The target is a STAS domain-containing protein, and the sequence shown may be just one domain of it. The binder, an antibody Fv, sits on a site made of helices, a strand and neighbouring loops.

Target sequence: MTVKFEKEPHARHTMIRVSGRLRSKHLDELKVQLAEAQPRIVLDLNGVTLVDIEIVRFLNDCEDAGVELLNCRPYIREWMIRENEREE

Starting design: VH: EVQLVQSGAEVKKPGSSVKVSCKASGGNLSLSAISWVRQAPGQGLEWMGAIVLFVDKANYAQKFQGRVTITADESTSTAYMELSSLRSEDTAVYYCARRNFGLSYFKYWGQGTLVTVSS VL: NFMLTQPHSVSESPGKTVTISCTRSSGSIKDYFVQWYQQRPGSAPTTVIYEDSKRASGVPDRFSGSIDSSSNSASLTISGLKTEDEADYYCQSYTDDKTILIFGGGTKLTVL

Here is the predicted structure of the unmutated complex.
């Protein structure tokens, strides 16, 4: 299943829309997309149906770095919370 | 808390190179950009370039393209700026500054490194 | 590339209000965030305003930032001036190439 990244410029932020099954093999491309974006950076996860543990950890790192996550599905958000607590 | 500690002052001859280090301690560097900003005596701040650590990609201001190289060693949490073909006009304090990748400003600054270029 | 033009110096008496301008030469100021940095002699810069108008942690509310699209400029306003506000102030914004940023020339604030 293919993952899609779409960049949308706005006045004061860059929206990166992600859709598909986002897995660790897509991490290098996601990093490139983030590296090319201008702050404020927003990841829209509305289209993300599945993630693995490496993506969960990376999403936690993104929030710690001030990236805003939109439309994160509840199971992904709950997994992020649990993984963040475990690392403590 | 994050701290950026830079290498000590240097005196260099024209035509030589200098390499300034910037070590981060405390906090996670994985999603950040390290910029290098210089300030000549009595002058303003001048952005030289930056490195995005998690993709190991550097970008440079046009003025410094070809003379500056910015690198990083993630294992030691250290960024480097090397400026070649030094001239007296390169005498300045060189700062490293860190931006958390989703933020729009330099939250942390190093203490600065004086580089003096003289005969 | 664009420039951010600031006055070279401004001065005002304690207790008064000063405004430091930052004019963008090309592209619209409203399309890119503006930051303001304070630098005291011998020290690294520190952030006072980010994202046009937000105060950094620990910055007094007498510091404010604003944007004026009609003049294509940003402003830093300091009310109730204190002698400790005497410093150099730099605006900063981004080029339309998102990986490149520019500082203004800097403004020396003297509190008489």
């Amino acid at each position: 299943m293919t993952v899609k990244f779409e960049k949308e410029p706005h006045a004061r932020h860059t929206m990166i829309r992600v859709s598909g099954r986002l897995r660790s093999k897509h991490l290098d491309e996601l990093k490139v997309q983030l590296a090319e974006a201008q702050p404020r950076i927003v990841l829209d996860l509305n289209g993300v149906t599945l993630v693995d543990i490496e993506i969960v950890r990376f999403l936690n790192d993104c929030e710690d770095a001030g990236v805003e996550l939109l439309n994160c599905r509840p199971y992904i958000r709950e997994w992020m919370i649990r993984e963040n607590e475990r690392e403590e | 808390e994050v701290q950026l500690v830079q290498s000590g002052a240097e005196v260099k001859k024209p035509g030589s190179s200098v390499k300034v280090s910037c070590k981060a301690s405390g906090g996670n560097l994985s999603l950040s950009a390290i910029s290098w900003v210089r300030q000549a005596p009595g002058q303003g701040l001048e952005w030289m370039g930056a490195i995005v650590l998690f993709v190991d990609k550097a970008n440079y201001a046009q003025k410094f393209q070809g003379r500056v190289t910015i690198t990083a060693d993630e294992s030691t949490s250290t960024a480097y700026m090397e400026l070649s073909s030094l001239r007296s006009e390169d005498t300045a304090v060189y700062y490293c500054a860190r931006r958390n990748f989703g933020l729009s400003y330099f939250k942390y600054w190093g203490q600065g490194t004086l580089v003096t270029v003289s005969s | 590339n664009f420039m951010l033009t600031q006055p070279h110096s401004v001065s005002e008496s304690p207790g008064k209000t000063v405004t430091i301008s930052c004019t963008r030469s090309s592209g619209s100021i409203k399309d890119y965030f503006v930051q303001w940095y304070q630098q005291r002699p011998g020290s690294a810069p520190t952030t006072v305003i980010y994202e046009d108008s937000k105060r950094a942690s620990g910055v007094p509310d007498r510091f404010s930032g604003s944007i004026d699209s009609s003049s294509n400029s940003a402003s830093l306003t300091i009310s109730g001036l204190k002698t400790e506000d005497e410093a150099d102030y730099y605006c900063q914004s981004y080029t339309d190439d998102k990986t490149i940023l520019i500082f203004g020339g800097g403004t020396k604030l003297t509190v008489l």

The site has a largely nonpolar helical patch (L34, A35, F58, C62, A65), loop residues such as P39 and G66, and charges at R12, K31, R40 and D61. All structures and outcomes here come from computation, not from experiment. Numbering runs sequentially along each chain and follows no antibody scheme. Each variant is built on and compared with the baseline, the best design so far.

What happens with heavy-chain V52M and light-chain Y94D? The valine only grazes target A35, and the tyrosine has no lasting target contact. The variant ranks worse. Methionine rests against A35 and aspartate finds no steady partner, while heavy-chain F54 loses target L34. The longer methionine may disturb that neighbour, though either replacement could be responsible.

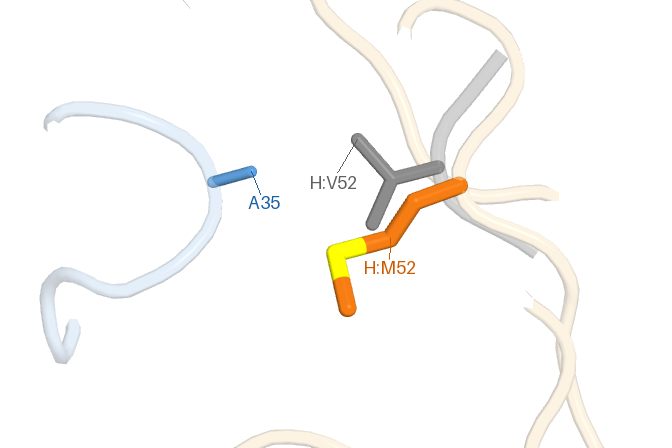
Heavy-chain V52M beside target A35, with the old side chain gray, the new one orange and the target blue. The close-ups each come from a single predicted structure, whose polar contacts are dashed; a bond that most other predictions lack is treated as absent in the text.

How does heavy-chain F54W fare with light-chain E51R? The phenylalanine lies against target K31, L34 and A35, and the glutamate forms a salt bridge with target R40. This pair ranks far lower. The model cannot place the antibody reliably, so there are no new contacts to read. Repulsion between the arginines is plausible, as is crowding by tryptophan.

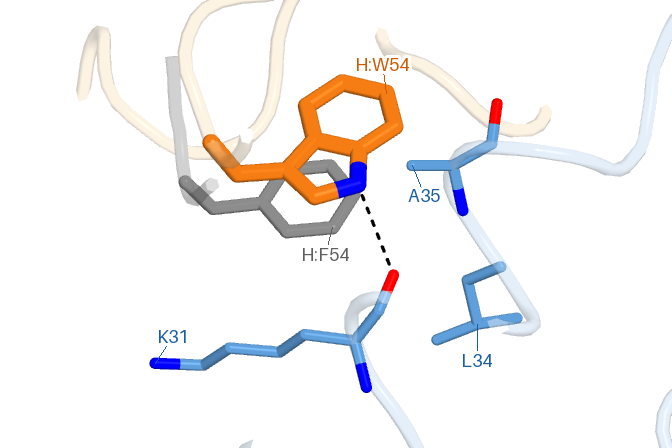
Heavy-chain F54W with target K31, L34 and A35.

What about heavy-chain R99E with light-chain K98R? The original arginine touches target P39, and the lysine touches target Q38. The modelled interaction gets weaker. The new arginine contacts target A11 and Q38 and hydrogen-bonds to the A11 backbone, but glutamate hardly reaches P39. The lost packing or the charge reversal may outweigh the added bond.

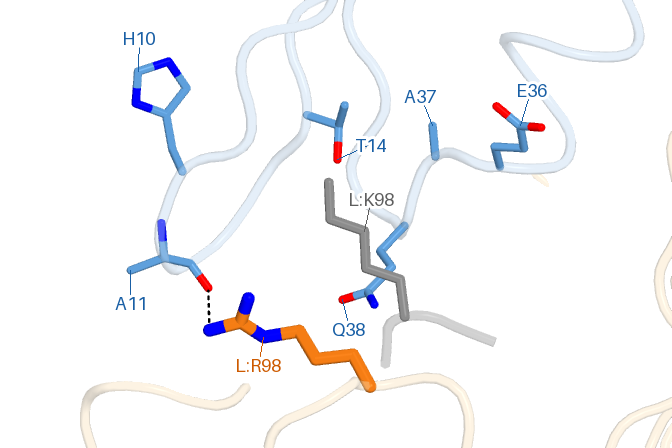
Light-chain K98R among target H10, A11 and Q38.

What comes of heavy-chain F54R with light-chain K98Y? The phenylalanine covers target K31, L34 and A35, while the lysine meets target Q38. The result ranks lower. Tyrosine bonds to the target A11 backbone and touches Q38 and P39. Arginine gains a salt bridge with target D28, but leaves L34 and A35 and sits near the positive K31, probably a poor trade on this helix.

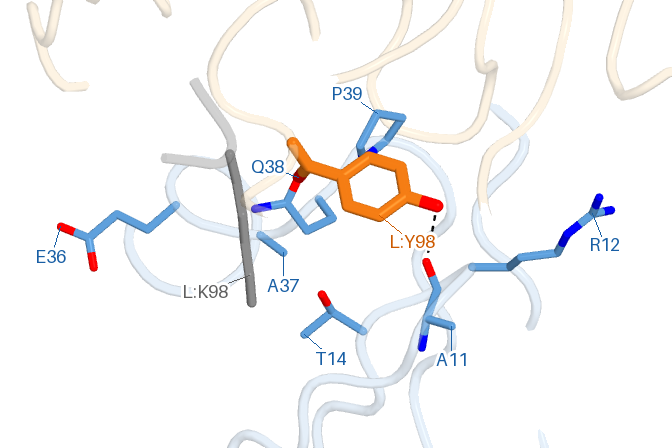
Light-chain K98Y near target A11, Q38 and P39.

Where does heavy-chain L31F with light-chain K98G rank? The leucine nestles among target F58, D61, C62 and A65, and the lysine leans on target Q38. The ranking is about the same, so the starting design remains the baseline. Phenylalanine keeps the leucine's partners, while glycine only brushes Q38 and P39. The helical patch seems to accept either hydrophobic side chain, although opposing effects could be cancelling.

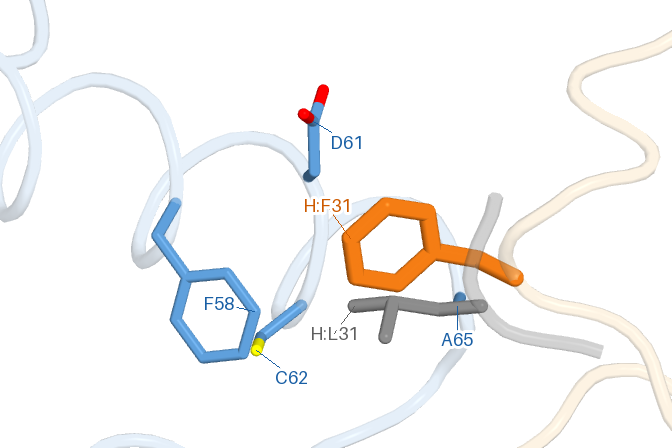
Heavy-chain L31F against target F58, D61, C62 and A65.

What do heavy-chain N100W and light-chain D31K do together? The asparagine contacts target A65, and the aspartate skims target A11 and R12. The variant ranks better and becomes the baseline. Both new residues keep the same partners. Heavy-chain S30 and S104 gain target K31 and P39 respectively, while heavy-chain F54 and V55 lose some helix contacts. Tryptophan may bury more surface around A65, but its share cannot be separated from the lysine's.

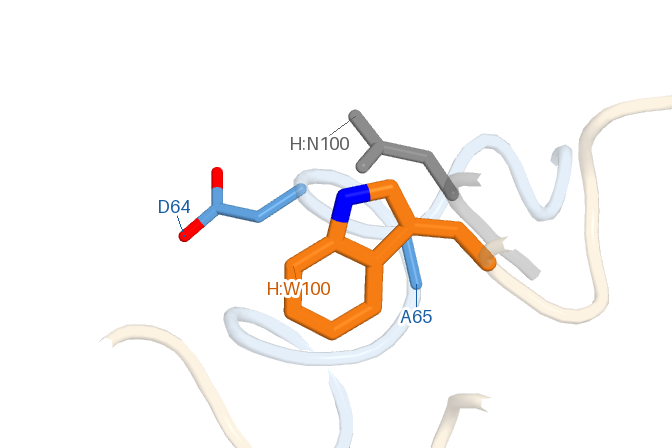
Heavy-chain N100W beside target D64 and A65.

What does a hydroxyl do, added by heavy-chain F101Y? The phenylalanine sits on target L34 and A35. The modelled interaction gets much weaker. Tyrosine touches the same residues, and heavy-chain V52 and V55 even gain helix contacts. The likely cost is pushing a polar group into a snug, nonpolar spot that cannot make up for the water it sheds.

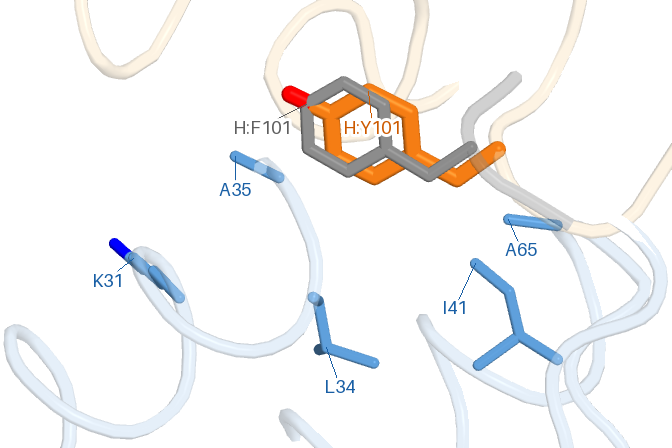
Heavy-chain F101Y with target L34, A35, I41 and A65.

How does heavy-chain S104P compare? The serine lies against target P39. Proline ranks higher and is carried into the baseline. Its partner is still P39, so no new contact explains the gain. Its ring may offer a better nonpolar fit while holding the heavy chain's third binding loop, CDR-H3, in a suitable shape.

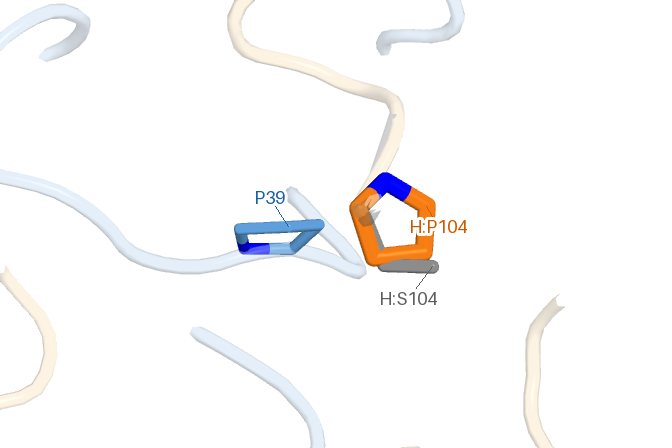
Heavy-chain S104P next to target P39.

What follows from heavy-chain L103F/P104G? The leucine rests on target G66 and the proline on target P39. The design ranks far worse. Phenylalanine spreads over target A65 and G66, but glycine scarcely meets P39. Losing the proline's packing and stiffness is a plausible cause, though the bulkier ring at 103 may also contribute.

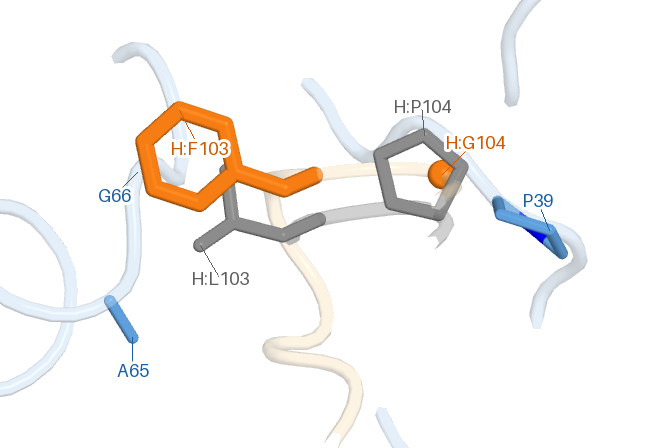
Heavy-chain L103F/P104G with target P39, A65 and G66.

And heavy-chain N28K with light-chain K98H? The asparagine touches and hydrogen-bonds to target D61. In this baseline the lysine bonds to the target H10 backbone and contacts Q38. The pair ranks lower. The new lysine forms a salt bridge with D61 and histidine bonds to Q38, but the H10 bond goes and heavy-chain L31 loses target F58. A surface salt bridge may be too little to repay those losses.

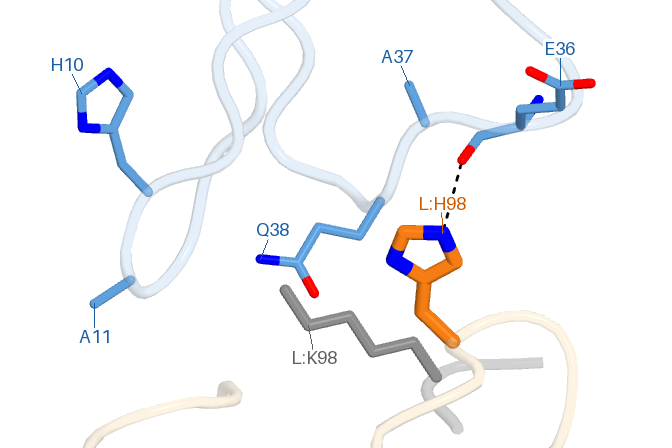
Light-chain K98H near target H10, A11 and Q38.

What is the effect of heavy-chain W100Q/P104Y? The tryptophan covers target A65, and the proline meets target P39. The modelled interaction becomes far weaker. Both contacts survive, and glutamine adds a hydrogen bond to the target D64 backbone, so these contacts do not explain the drop. The loop may depend on tryptophan's broad surface, proline's rigidity or both.

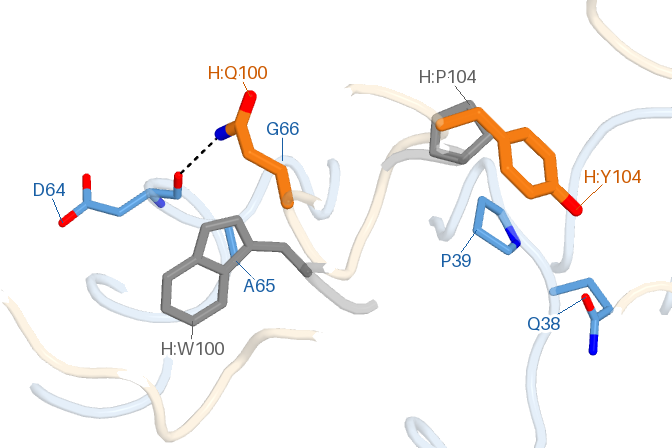
Heavy-chain W100Q/P104Y with target P39, D64 and A65.

What if light-chain K30G removes a side chain? The lysine hydrogen-bonds to target R12 through its own backbone. The ranking is essentially unchanged, and the baseline keeps lysine. Glycine makes the same bond, which suggests that the side chain adds little here.

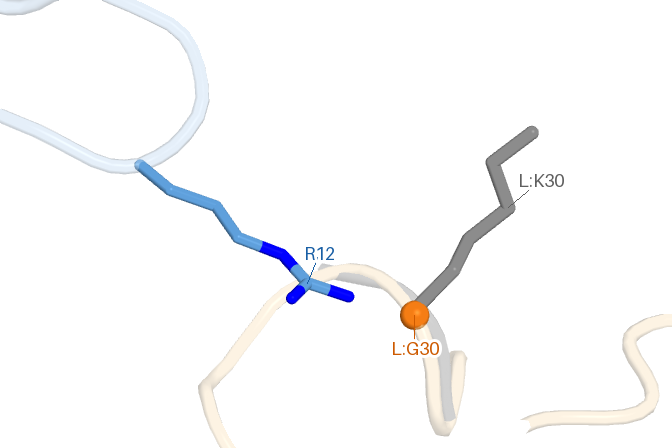
Light-chain K30G beside target R12.

How do heavy-chain L103G and light-chain A56P fare? The leucine contacts target G66, while the alanine has no steady partner on the target. Together they rank much lower. Glycine only skirts target P39, A65 and G66, proline makes no lasting contact, and heavy-chain N28 loses target D61. Removing leucine probably leaves a gap over G66, although the proline could also strain its own loop.

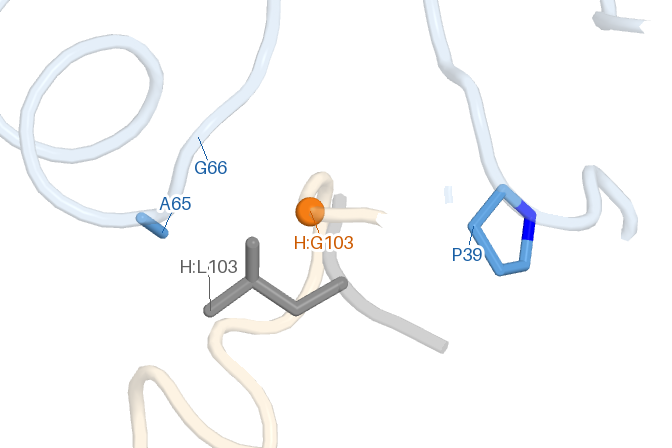
Heavy-chain L103G with target P39, A65 and G66.

What happens when heavy-chain F101L joins light-chain K98G? The phenylalanine presses on target L34 and A35, and the lysine engages the target H10 backbone and Q38. The modelled interaction gets stronger, and both replacements enter the baseline. Leucine keeps L34 and A35, while glycine just grazes Q38. Heavy-chain G102 gains a backbone hydrogen bond to target R40, and light-chain Y32 reaches target A11. A smaller nonpolar residue may settle more easily at 101, consistent with the tyrosine result, but neither replacement is tested alone.

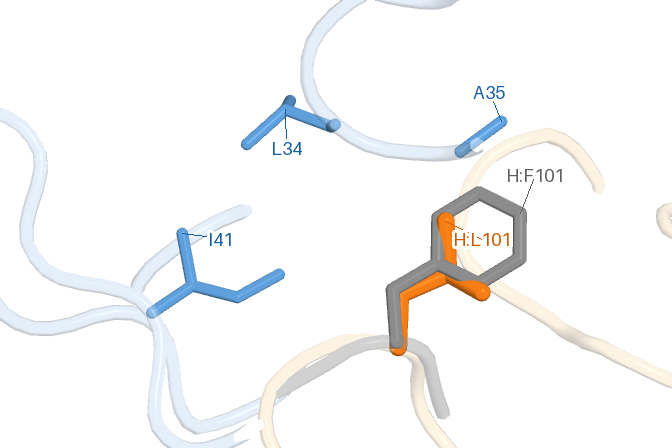
Heavy-chain F101L against target L34, A35 and I41.

Where does heavy-chain V52Y land? The valine now sits against target A35. The variant ranks worse. Tyrosine makes only glancing contact with A35, and heavy-chain L101 trades that residue for target I41. Together with the earlier methionine variant, this suggests limited room at position 52.

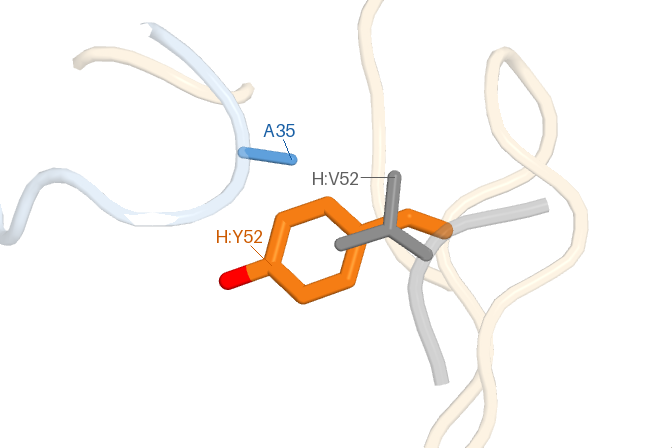
Heavy-chain V52Y beside target A35.

What about heavy-chain G102V with light-chain E51D? The glycine's backbone hydrogen-bonds to target R40 and to the backbone of target A65. The glutamate lies along R40 and forms a salt bridge with it. This variant ranks far lower, and no dependable arrangement of the complex emerges. Valine may block the close backbone approach, and the shorter aspartate may struggle to reach R40.

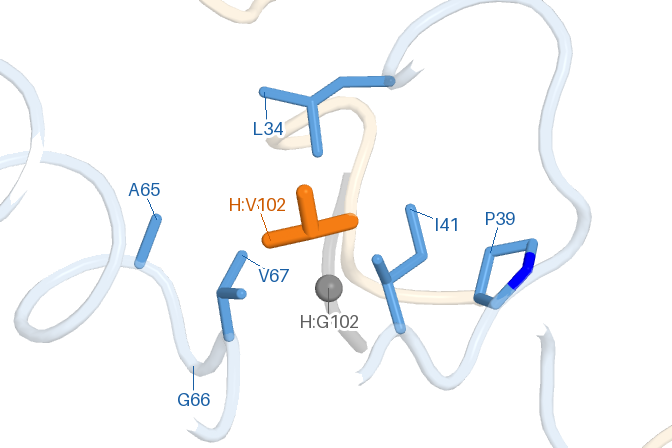
Heavy-chain G102V among target P39, I41, A65 and G66.

How does heavy-chain P104I do alongside light-chain K30Y? The proline rests on target P39, and the lysine's backbone bonds to target R12. The pair ranks much worse. Both contacts persist, but heavy-chain N28 and S30 lose target D61 and K31 respectively. Without proline the loop may shift how the antibody sits, though a cost from tyrosine cannot be excluded.

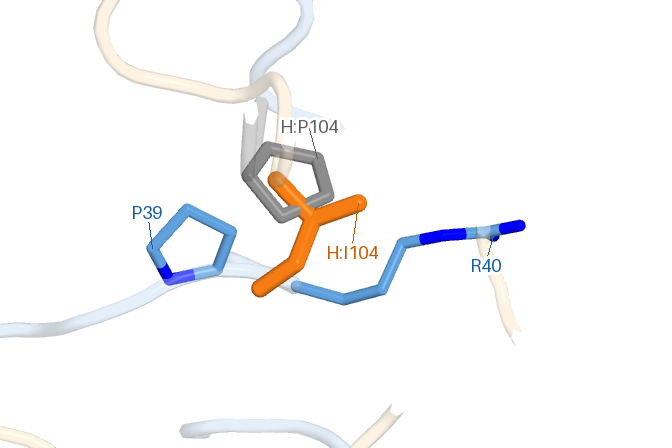
Heavy-chain P104I near target P39 and R40.

The best design overall carries heavy-chain N100W/F101L/S104P and light-chain D31K/K98G. It ranks far better than the start, and its interface is predicted with confidence.

Final design: VH: EVQLVQSGAEVKKPGSSVKVSCKASGGNLSLSAISWVRQAPGQGLEWMGAIVLFVDKANYAQKFQGRVTITADESTSTAYMELSSLRSEDTAVYYCARRWLGLPYFKYWGQGTLVTVSS VL: NFMLTQPHSVSESPGKTVTISCTRSSGSIKKYFVQWYQQRPGSAPTTVIYEDSKRASGVPDRFSGSIDSSSNSASLTISGLKTEDEADYYCQSYTDDGTILIFGGGTKLTVL

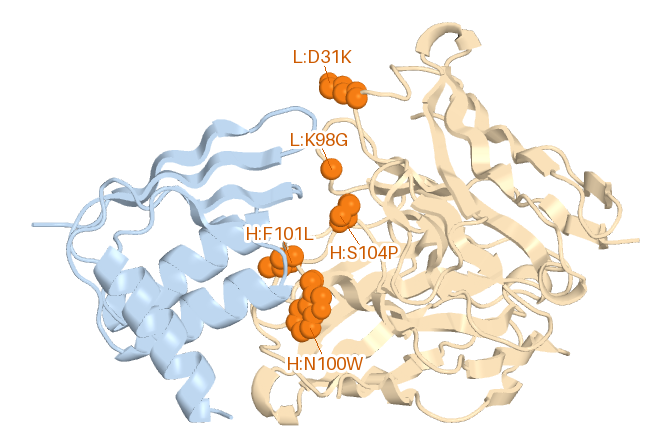
The whole final complex, with the target pale blue, the binder pale orange and the side chains that differ from the start as orange spheres.

What, then, does this target want from a binder? The predictions favor a nonpolar, closely fitted heavy-chain loop at 100 to 104: tryptophan on target A65, leucine on L34 and A35, glycine lending its backbone to R40 and A65, leucine over G66 and proline against P39. Of the replacements kept, only the proline is shown to help by itself. Nearby, they favor a hydrophobic heavy-chain 31, a compact heavy-chain 52, phenylalanine at heavy-chain 54 and a hydrogen bond from heavy-chain N28 to target D61. Acidic light-chain E51 and D52 pair with target R40 and R12, supported by aromatic light-chain Y32 and F33, while light-chain 30 and 98 can do without side chains.

The predictions argue against tyrosine at heavy-chain 101 and bulk at heavy-chain 52. Paired replacements also warn, less directly, against giving up heavy-chain G102, L103 or P104, or light-chain E51. Several variants add a hydrogen bond or salt bridge and still rank lower, so the models appear to favor preserving the central fit over collecting polar contacts at its edge.